Q: Which surface does this minibinder cover on its target, a bacterial dUTP diphosphatase?

The target is: MKIYFQKIDPSAKLPSYAYEGDAGMDLFSCHDVEIKPDTREIIATGLKVAVPNGHAGFVWDKSGISIKNHVTTLAGVIDSNYRGELHVALTNLGRKIYKVKKGEKIAQLVIKPVLRAEIVEVEKIEENEVRGERGFGSSGLV

The starting binder, 80 residues long, is: DFDDFVSFAMRAVKVMLSEAQASDRLLYVTFLREKAGVLAGEALRFARRNGYSSYGEDKREFDDLLRRIDARIAEVARAQ

This is the structural model for those sequences.
């Protein structure tokens, strides 16, 4: 499976998997940003992303950053039809200003398959009844 | 000052619950539940490792918050 990125800022860093078997690829800030306590900042990556059909992108915390700096990601569901810039929303729930430097790791992106069901309205949902190999009711034998 | 990881995690899960209650999007509310579960688990392991006397109380509060997100997921799923 391929995922495509386009730099819209020449200084943007492409996402990368740090270690074999990592579920998430590292995302990097494209700017210097300060996040004050009890505030949220929307941090640009300088990249557009195209998530493949049948999948969605999910922006996760990096636990080291979250534990050390008391920040957490919010939002971050990237649909397969989204063609805008990839942003990371970081919320500072600590008591210190969190300073993000340009090029710094700020989150990770996980690509997961997602099902899209056919929506069918029915007048009534059938009751769930556990049945073995037997049919309805009793045999009716006298 | 609450630069303590457990306090941060509790606040974060509360924010995720608030976000879940404000959203009608099943995929997002489900994602918030996954994030909340991971963060609560990390915080509780940290509290246990460091001998927090509040561990049982913290666990009950995290469990309650996660159950409330689960209830919201069920509500959103019925509305789809």
């Amino acid at each position: 499976m391929k995922i495509y990125f386009q730099k819209i800022d020449p200084s943007a860093k492409l996402p990368s998997y740090a270690y074999e078997g990592d579920a998430g690829m590292d995302l990097f800030s494209c700017h210097d940003v300060e996040i004050k306590p009890d505030t949220r900042e929307i941090i640009a990556t300088g990249l557009k992303v195209a998530v493949p059909n049948g999948h969605a992108g999910f922006v996760w915390d990096k636990s080291g950053i979250s534990i050390k700096n008391h920040v957490t990601t919010l939002a971050g569901v990237i649909d397969s039809n989204y063609r805008g810039e990839l942003h990371v929303a970081l919320t500072n729930l600590g008591r210190k200003i969190y300073k993000v430097k340009k090029g710094e790791k700020i989150a990770q992106l996980v690509i997961k398959p997602v099902l899209r069901a056919e929506i069918v309205e029915v007048e009534k949902i059938e009751e769930n009844e556990v049945r073995g190999e037997r049919g309805f009711g009793s045999s009716g034998l006298v | 000052d609450f630069d303590d990881f457990v306090s941060f995690a509790m606040r974060a899960v509360k924010v995720m619950l608030s976000e879940a209650q404000a959203s009608d999007r099943l995929l997002y509310v489900t994602f918030l539940r996954e994030k909340a579960g991971v963060l609560a688990g990390e915080a509780l392991r940290f509290a246990r490792r460091n001998g927090y006397s509040s561990y049982g109380e913290d666990k009950r509060e995290f469990d309650d918050l996660l159950r409330r997100i689960d209830a919201r997921i069920a509500e959103v799923a019925r509305a789809q």

A: Two binder helices lie across a patch made mostly of strands and loops. The first covers the target's His70, Thr72 and Leu93, and the second its Phe58, Trp60 and Val77, with charged residues around the rim. All the structures and binding effects here are computed predictions, not laboratory measurements. Each mutant carries one swap in the template, meaning the best binder so far.

Q: The binder's Tyr28 rests against target Ala75 and Val77 and hydrogen-bonds to the Ala75 backbone. Should I expect arginine in place of Tyr28 to leave binding intact, or change it?

A: Leave it about intact, by prediction, so the template stays. Arginine still touches Val77 and bonds to the target backbone at Leu74 and Ala75, suggesting that the ring is dispensable.

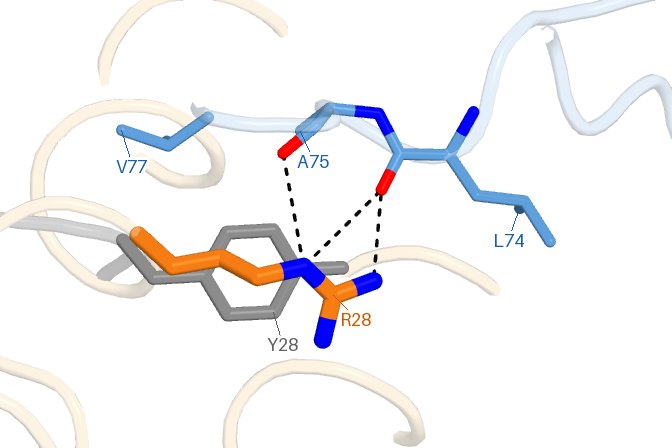
Arginine (orange) in place of Tyr28 (gray), with target Leu74, Ala75 and Val77 in blue. These views use one predicted model apiece and draw its polar contacts as dashes; some don't hold up in repeat predictions, and the text doesn't count them.

Q: The binder's Phe2 only grazes target Arg95. Is glutamate in place of Phe2 an improvement or a regression?

A: Neither; predicted binding is on par. Glutamate forms a salt bridge with Arg95 while the binder's Asp1 loses its own, so one pairing may simply replace another.

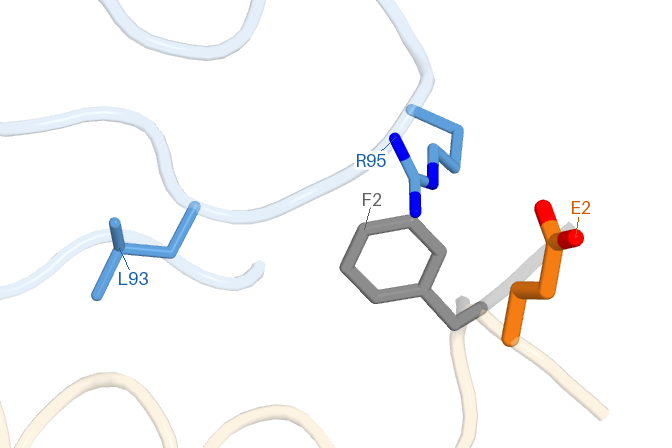
Glutamate in place of Phe2, with target Leu93 and Arg95.

Q: In the first helix, Phe8 nestles among target Ser66, His70, Val71, Thr72 and Leu93. With leucine in place of Phe8, would the binder lose grip?

A: Yes, its modelled grip would loosen greatly. Leucine touches only the target's Ile67 and His70, and the binder's Arg11 loses its salt bridge to target Asp38. Being hydrophobic is apparently not enough without the broad ring.

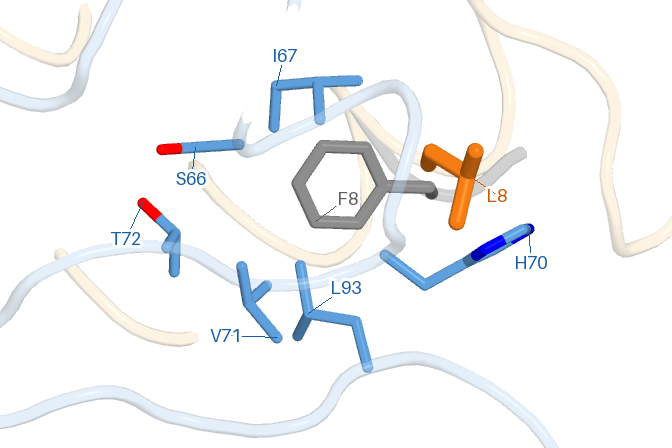
Leucine in place of Phe8, with target Ser66, Ile67, His70 and Leu93.

Q: At that same site, does valine in place of Phe8 retain less affinity than the template?

A: Yes, it is predicted to retain less. Valine reaches only target His70 and Leu93 and probably underfills the site, though the contacts don't explain why it costs less than leucine.

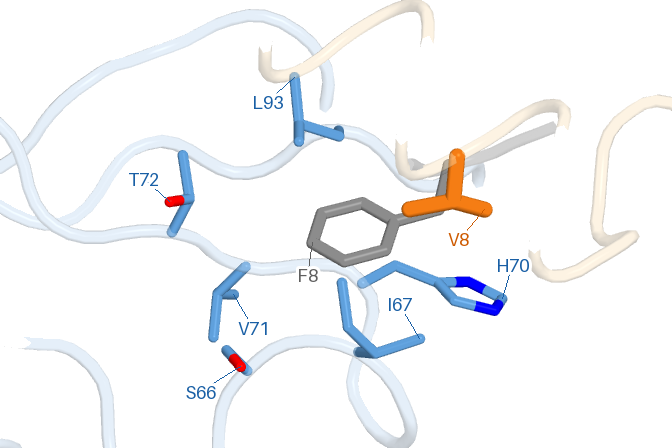
Valine in place of Phe8, with target His70, Val71, Thr72 and Leu93.

Q: In the second helix, Phe31 lies against target Phe58, Trp60 and Val77. Does leucine in place of Phe31 enhance affinity?

A: No, predicted affinity is sharply diminished, and no reliable bound arrangement emerges. That leaves no new contacts to read, but the target's two aromatic residues may favor a flat ring as their neighbor.

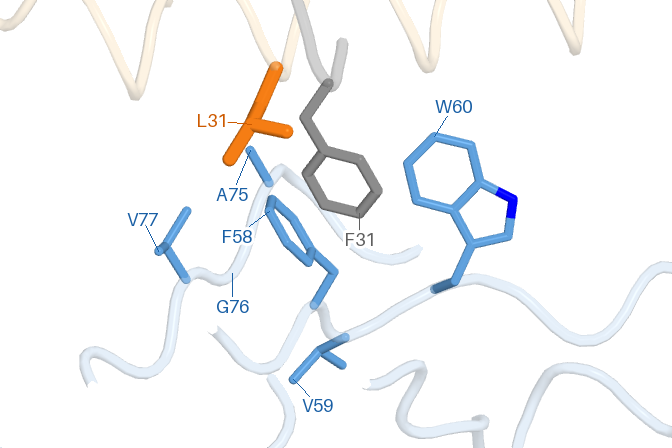
Leucine in place of Phe31, with target Phe58, Trp60 and Val77.

Q: Back in the binder loop that brushes target Arg95, should I expect methionine in place of Phe2 to change binding?

A: Expect it to stay much the same. Methionine reaches target Ile67, while the binder's Asp1 trades its Arg95 salt bridge for a backbone hydrogen bond with target His70. The gains and loss may cancel.

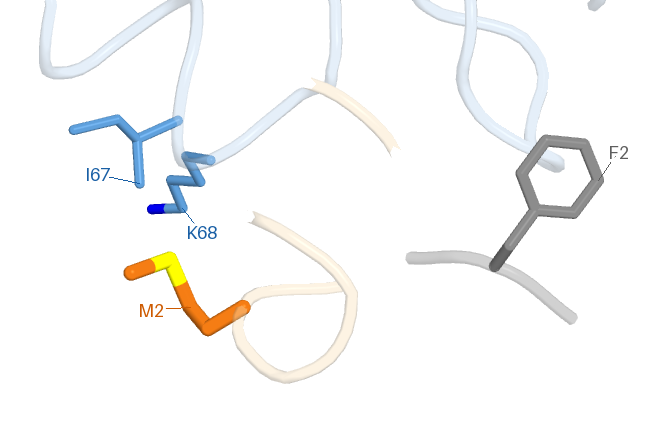
Methionine in place of Phe2, with the old binder overlaid on the new pose, beside target Ile67 and Lys68.

Q: The binder's Glu34 leans on target Trp60 and forms a salt bridge with Lys112. Is phenylalanine in place of Glu34 an improvement or a regression?

A: A large predicted regression, with no trustworthy placement of the binder. Phenylalanine cannot pair with the lysine's charge, and its bulk may fit poorly beside Trp60.

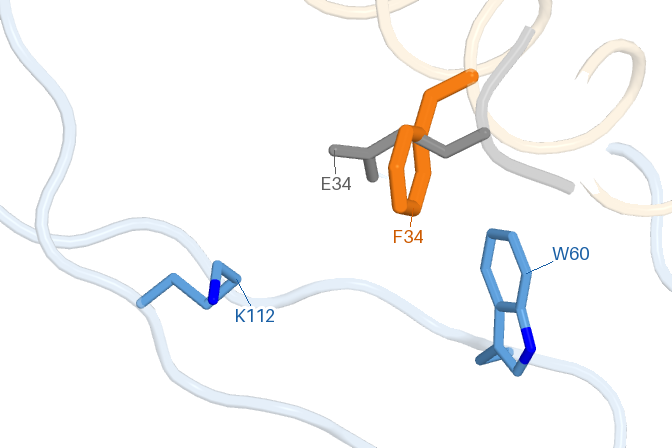
Phenylalanine in place of Glu34, with target Trp60 and Lys112.

Q: The binder's Leu27 sits against target Phe58 and Val77. Would a mutant with serine in place of Leu27 lose grip?

A: Yes, its computed grip would loosen severely, and how it would dock is uncertain. Small, polar serine probably leaves this hydrophobic patch poorly covered.

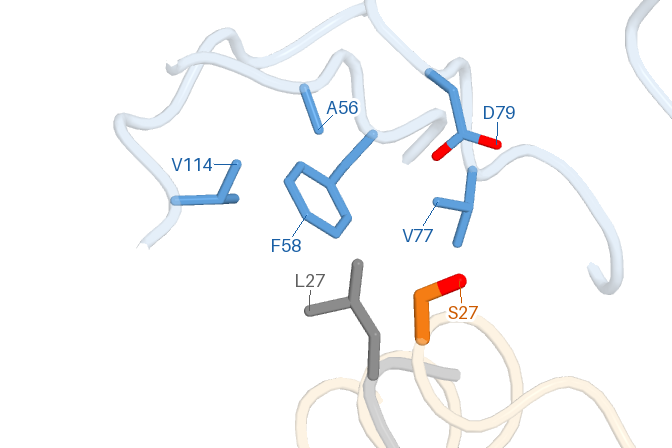
Serine in place of Leu27, with target Phe58, Val77 and Val114.

Q: Returning to the binder ring that meets target Phe58, Trp60 and Val77, does histidine in place of Phe31 retain less affinity?

A: No, it is predicted to hold more, and this mutant becomes the template. Histidine keeps those neighbors and hydrogen-bonds to the backbone of target Val59. Nearby, the binder's Arg25 gains a bond to the Val77 backbone. Given leucine's result, the likely advantage is a flat ring that also satisfies a polar backbone group.

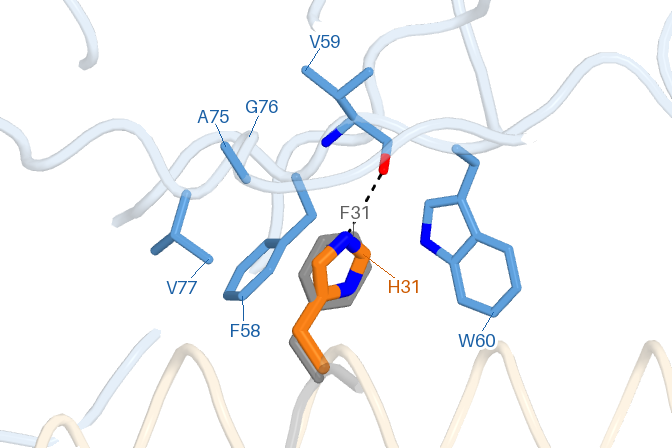
Histidine in place of Phe31, with target Phe58, Val59, Trp60 and Val77.

Q: In the first helix, Met16 hardly reaches target Thr72 and Leu74. Does tyrosine in place of Met16 enhance affinity over the new template?

A: Yes, predicted affinity is enhanced, and Tyr16 joins His31 in the template. Tyrosine settles against both target residues and hydrogen-bonds to Thr72, while the binder's Lys35 gains a salt bridge with target Asp61. The ring seems to fill underused space while offering a hydroxyl to a polar partner.

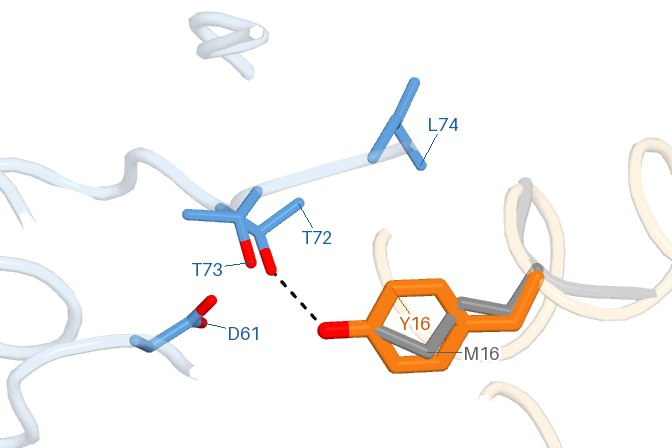
Tyrosine in place of Met16, with target Asp61, Thr72 and Leu74.

Q: Next door, Val15 touches target Leu74 and Leu93. Should I expect leucine in place of Val15 to leave binding intact, or change it?

A: Leave it intact, according to the prediction, and the template keeps valine. Leucine holds the same contacts and adds target Thr91, so either hydrophobic side chain appears sufficient.

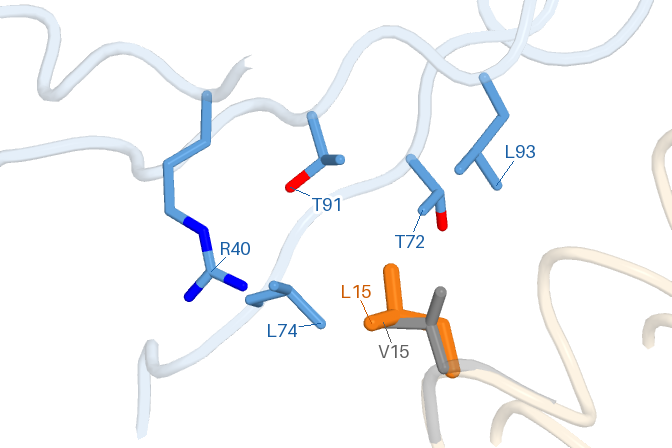
Leucine in place of Val15, with target Leu74, Thr91 and Leu93.

Q: In this template, Phe2 has no lasting contact with the target. Is glutamine in place of Phe2 an improvement or a regression?

A: Neither; it is modelled to bind on par. Glutamine finds no steady partner either. Together with glutamate and methionine, it suggests that this loop position contributes little.

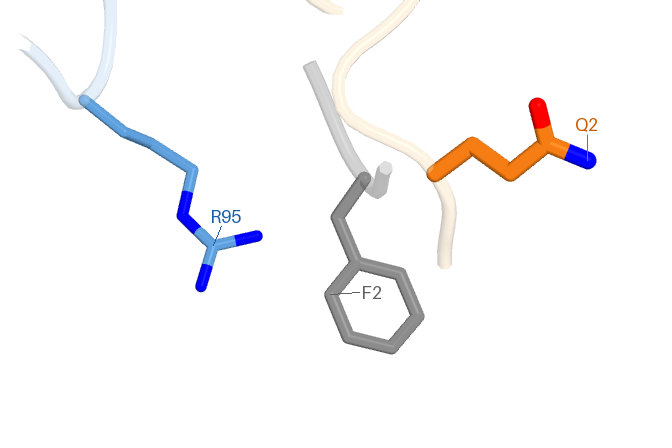
Glutamine in place of Phe2, with target Arg95.

Q: The binder's Phe8 still spans target Ser66, His70, Val71, Thr72 and Leu93. Would proline in place of Phe8 cost it grip?

A: Yes, its predicted grip would be far looser. Proline keeps only His70 and Leu93, and the binder's Val15 comes away from target Leu74 and Leu93. Besides removing the aromatic ring, proline may distort the helix, since it lacks a backbone hydrogen-bond donor.

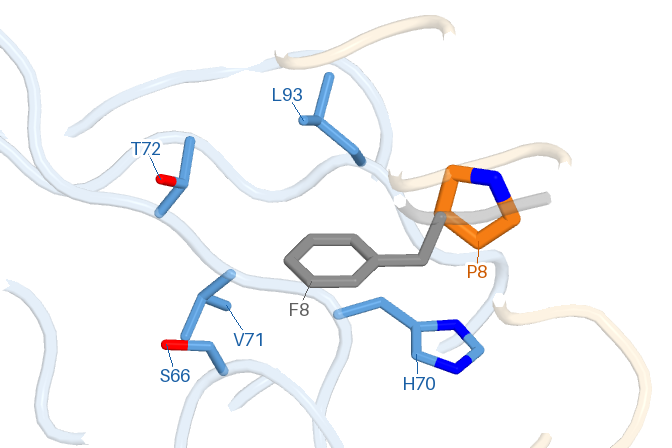
Proline in place of Phe8, with target Ser66, His70, Thr72 and Leu93.

Q: The binder's Tyr16 bonds to target Thr72 and lies against it and Leu74. Does arginine in place of Tyr16 retain less affinity?

A: Yes, its computed affinity is lower. Arginine forms a salt bridge with target Asp61 and bonds to Thr72 and the Thr73 backbone, but the ring's packing disappears. The binder's Glu19 also loses its salt bridge to target Arg40. The new polar links apparently cannot repay those losses.

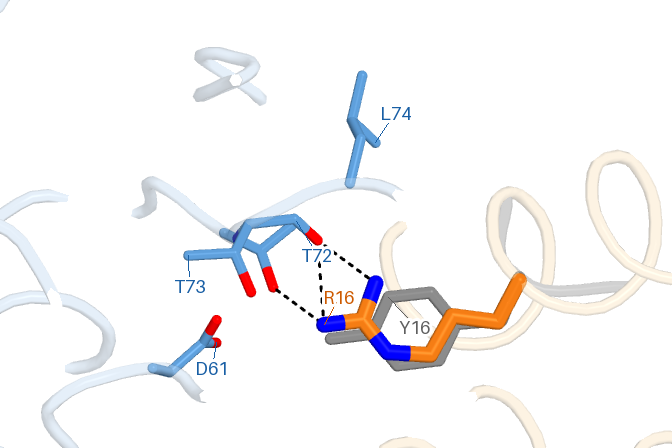
Arginine in place of Tyr16, with target Asp61, Thr72, Thr73 and Leu74.

Q: Facing the same target residues, does glutamine in place of Tyr16 enhance affinity?

A: No, expected affinity is diminished. Glutamine scarcely meets target Thr72, and the bridge from binder Lys35 to target Asp61 is lost. As with arginine, the ability to hydrogen-bond seems no substitute for a well-seated ring.

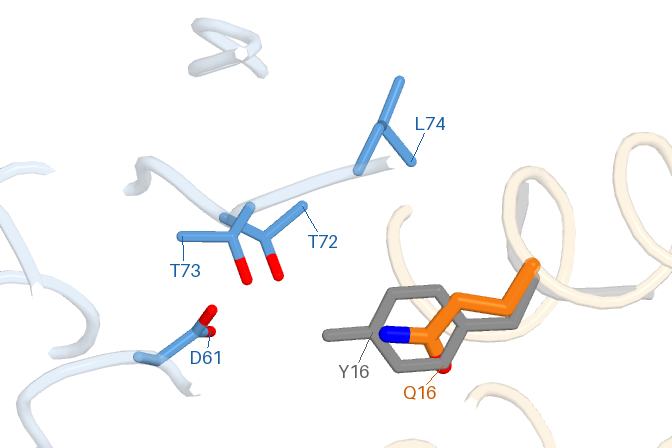
Glutamine in place of Tyr16, with target Asp61, Thr72 and Leu74.

Q: The binder's Ala12 lightly touches target Thr72 and Leu93. Should I expect histidine in place of Ala12 to leave binding intact, or change it?

A: Expect a large change for the worse, with no dependable bound structure. Alanine's light contact may reflect a tight gap, where a bigger side chain would push the first helix off the target.

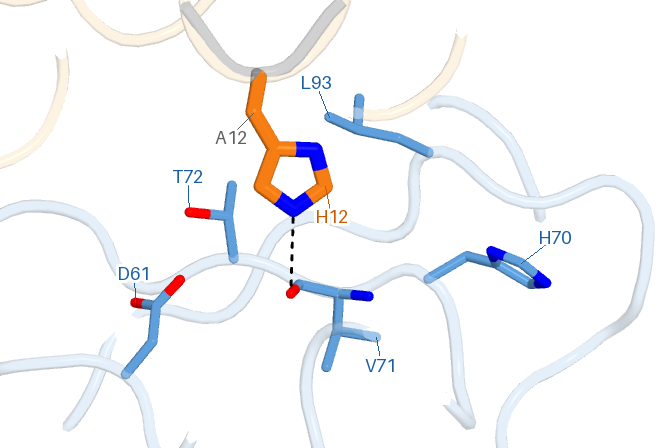
Histidine in place of Ala12, with target His70, Thr72 and Leu93.

Q: The binder's Glu19 pairs with target Arg40 and rests on Leu74. Is lysine in place of Glu19 an improvement or a regression?

A: A regression in predicted binding. Lysine keeps the Leu74 contact but puts a positive charge near Arg40, probably turning attraction into repulsion.

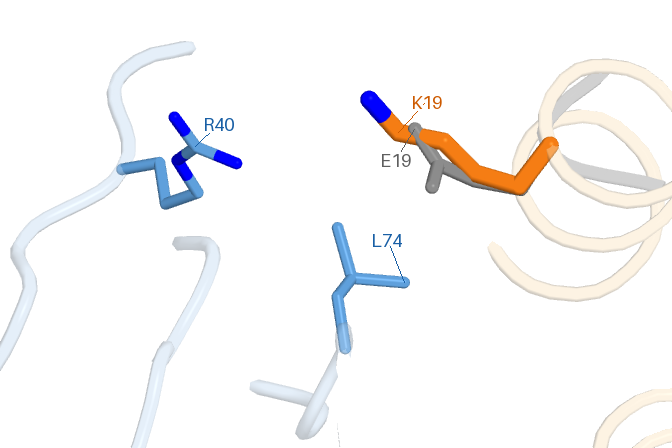
Lysine in place of Glu19, with target Arg40 and Leu74.

Q: In the binder's opening loop, Asp4 just skims target His70. With proline in place of Asp4, would the binder lose grip?

A: No, its modelled grip stays about the same, and the template is unchanged. Proline also just skims His70, so there is probably little to gain or lose here.

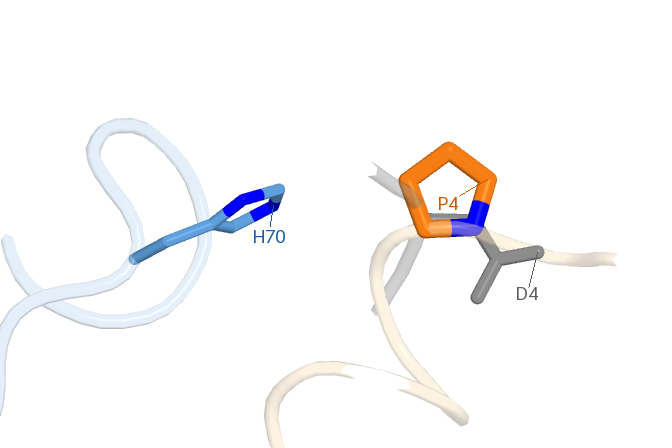
Proline in place of Asp4, with target His70.

Q: Which design comes out best overall?

A: The one with histidine in place of Phe31 and tyrosine in place of Met16, which is predicted to bind far better than the starting binder, with a confidently modelled interface.

Its sequence is: DFDDFVSFAMRAVKVYLSEAQASDRLLYVTHLREKAGVLAGEALRFARRNGYSSYGEDKREFDDLLRRIDARIAEVARAQ

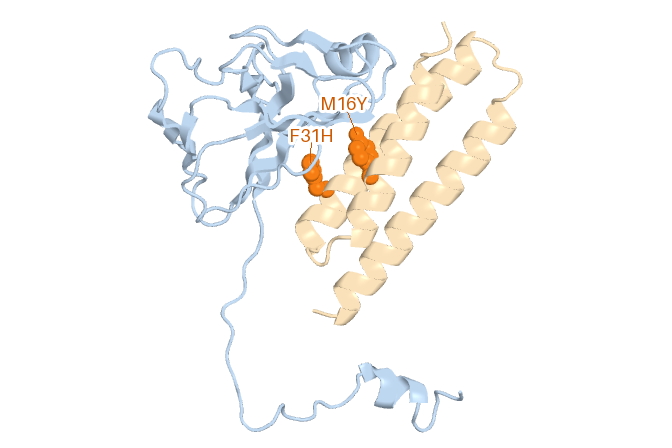
The whole final complex, with the target pale blue, the binder pale orange and the changed side chains, Tyr16 and His31, as orange spheres.

Q: What does this target want from a binder?

A: The predictions favor rings at three binder positions. Phe8 spans the site around target His70 and Leu93, Tyr16 covers target Thr72 and Leu74, and His31 meets target Phe58 and Trp60. The latter two combine packing with a hydrogen bond. Also favored are hydrophobic Leu27, small Ala12, and acidic Glu19 and Glu34, which face the target's Arg40 and Lys112 respectively. Binder positions 2, 4, 15 and 28 tolerate the swaps tried.

The predictions argue against giving up those rings, even for extra polar contacts, and against bulk at position 12, a small polar residue at 27, a positive charge at 19, or trading the acid at 34 for a hydrophobic ring.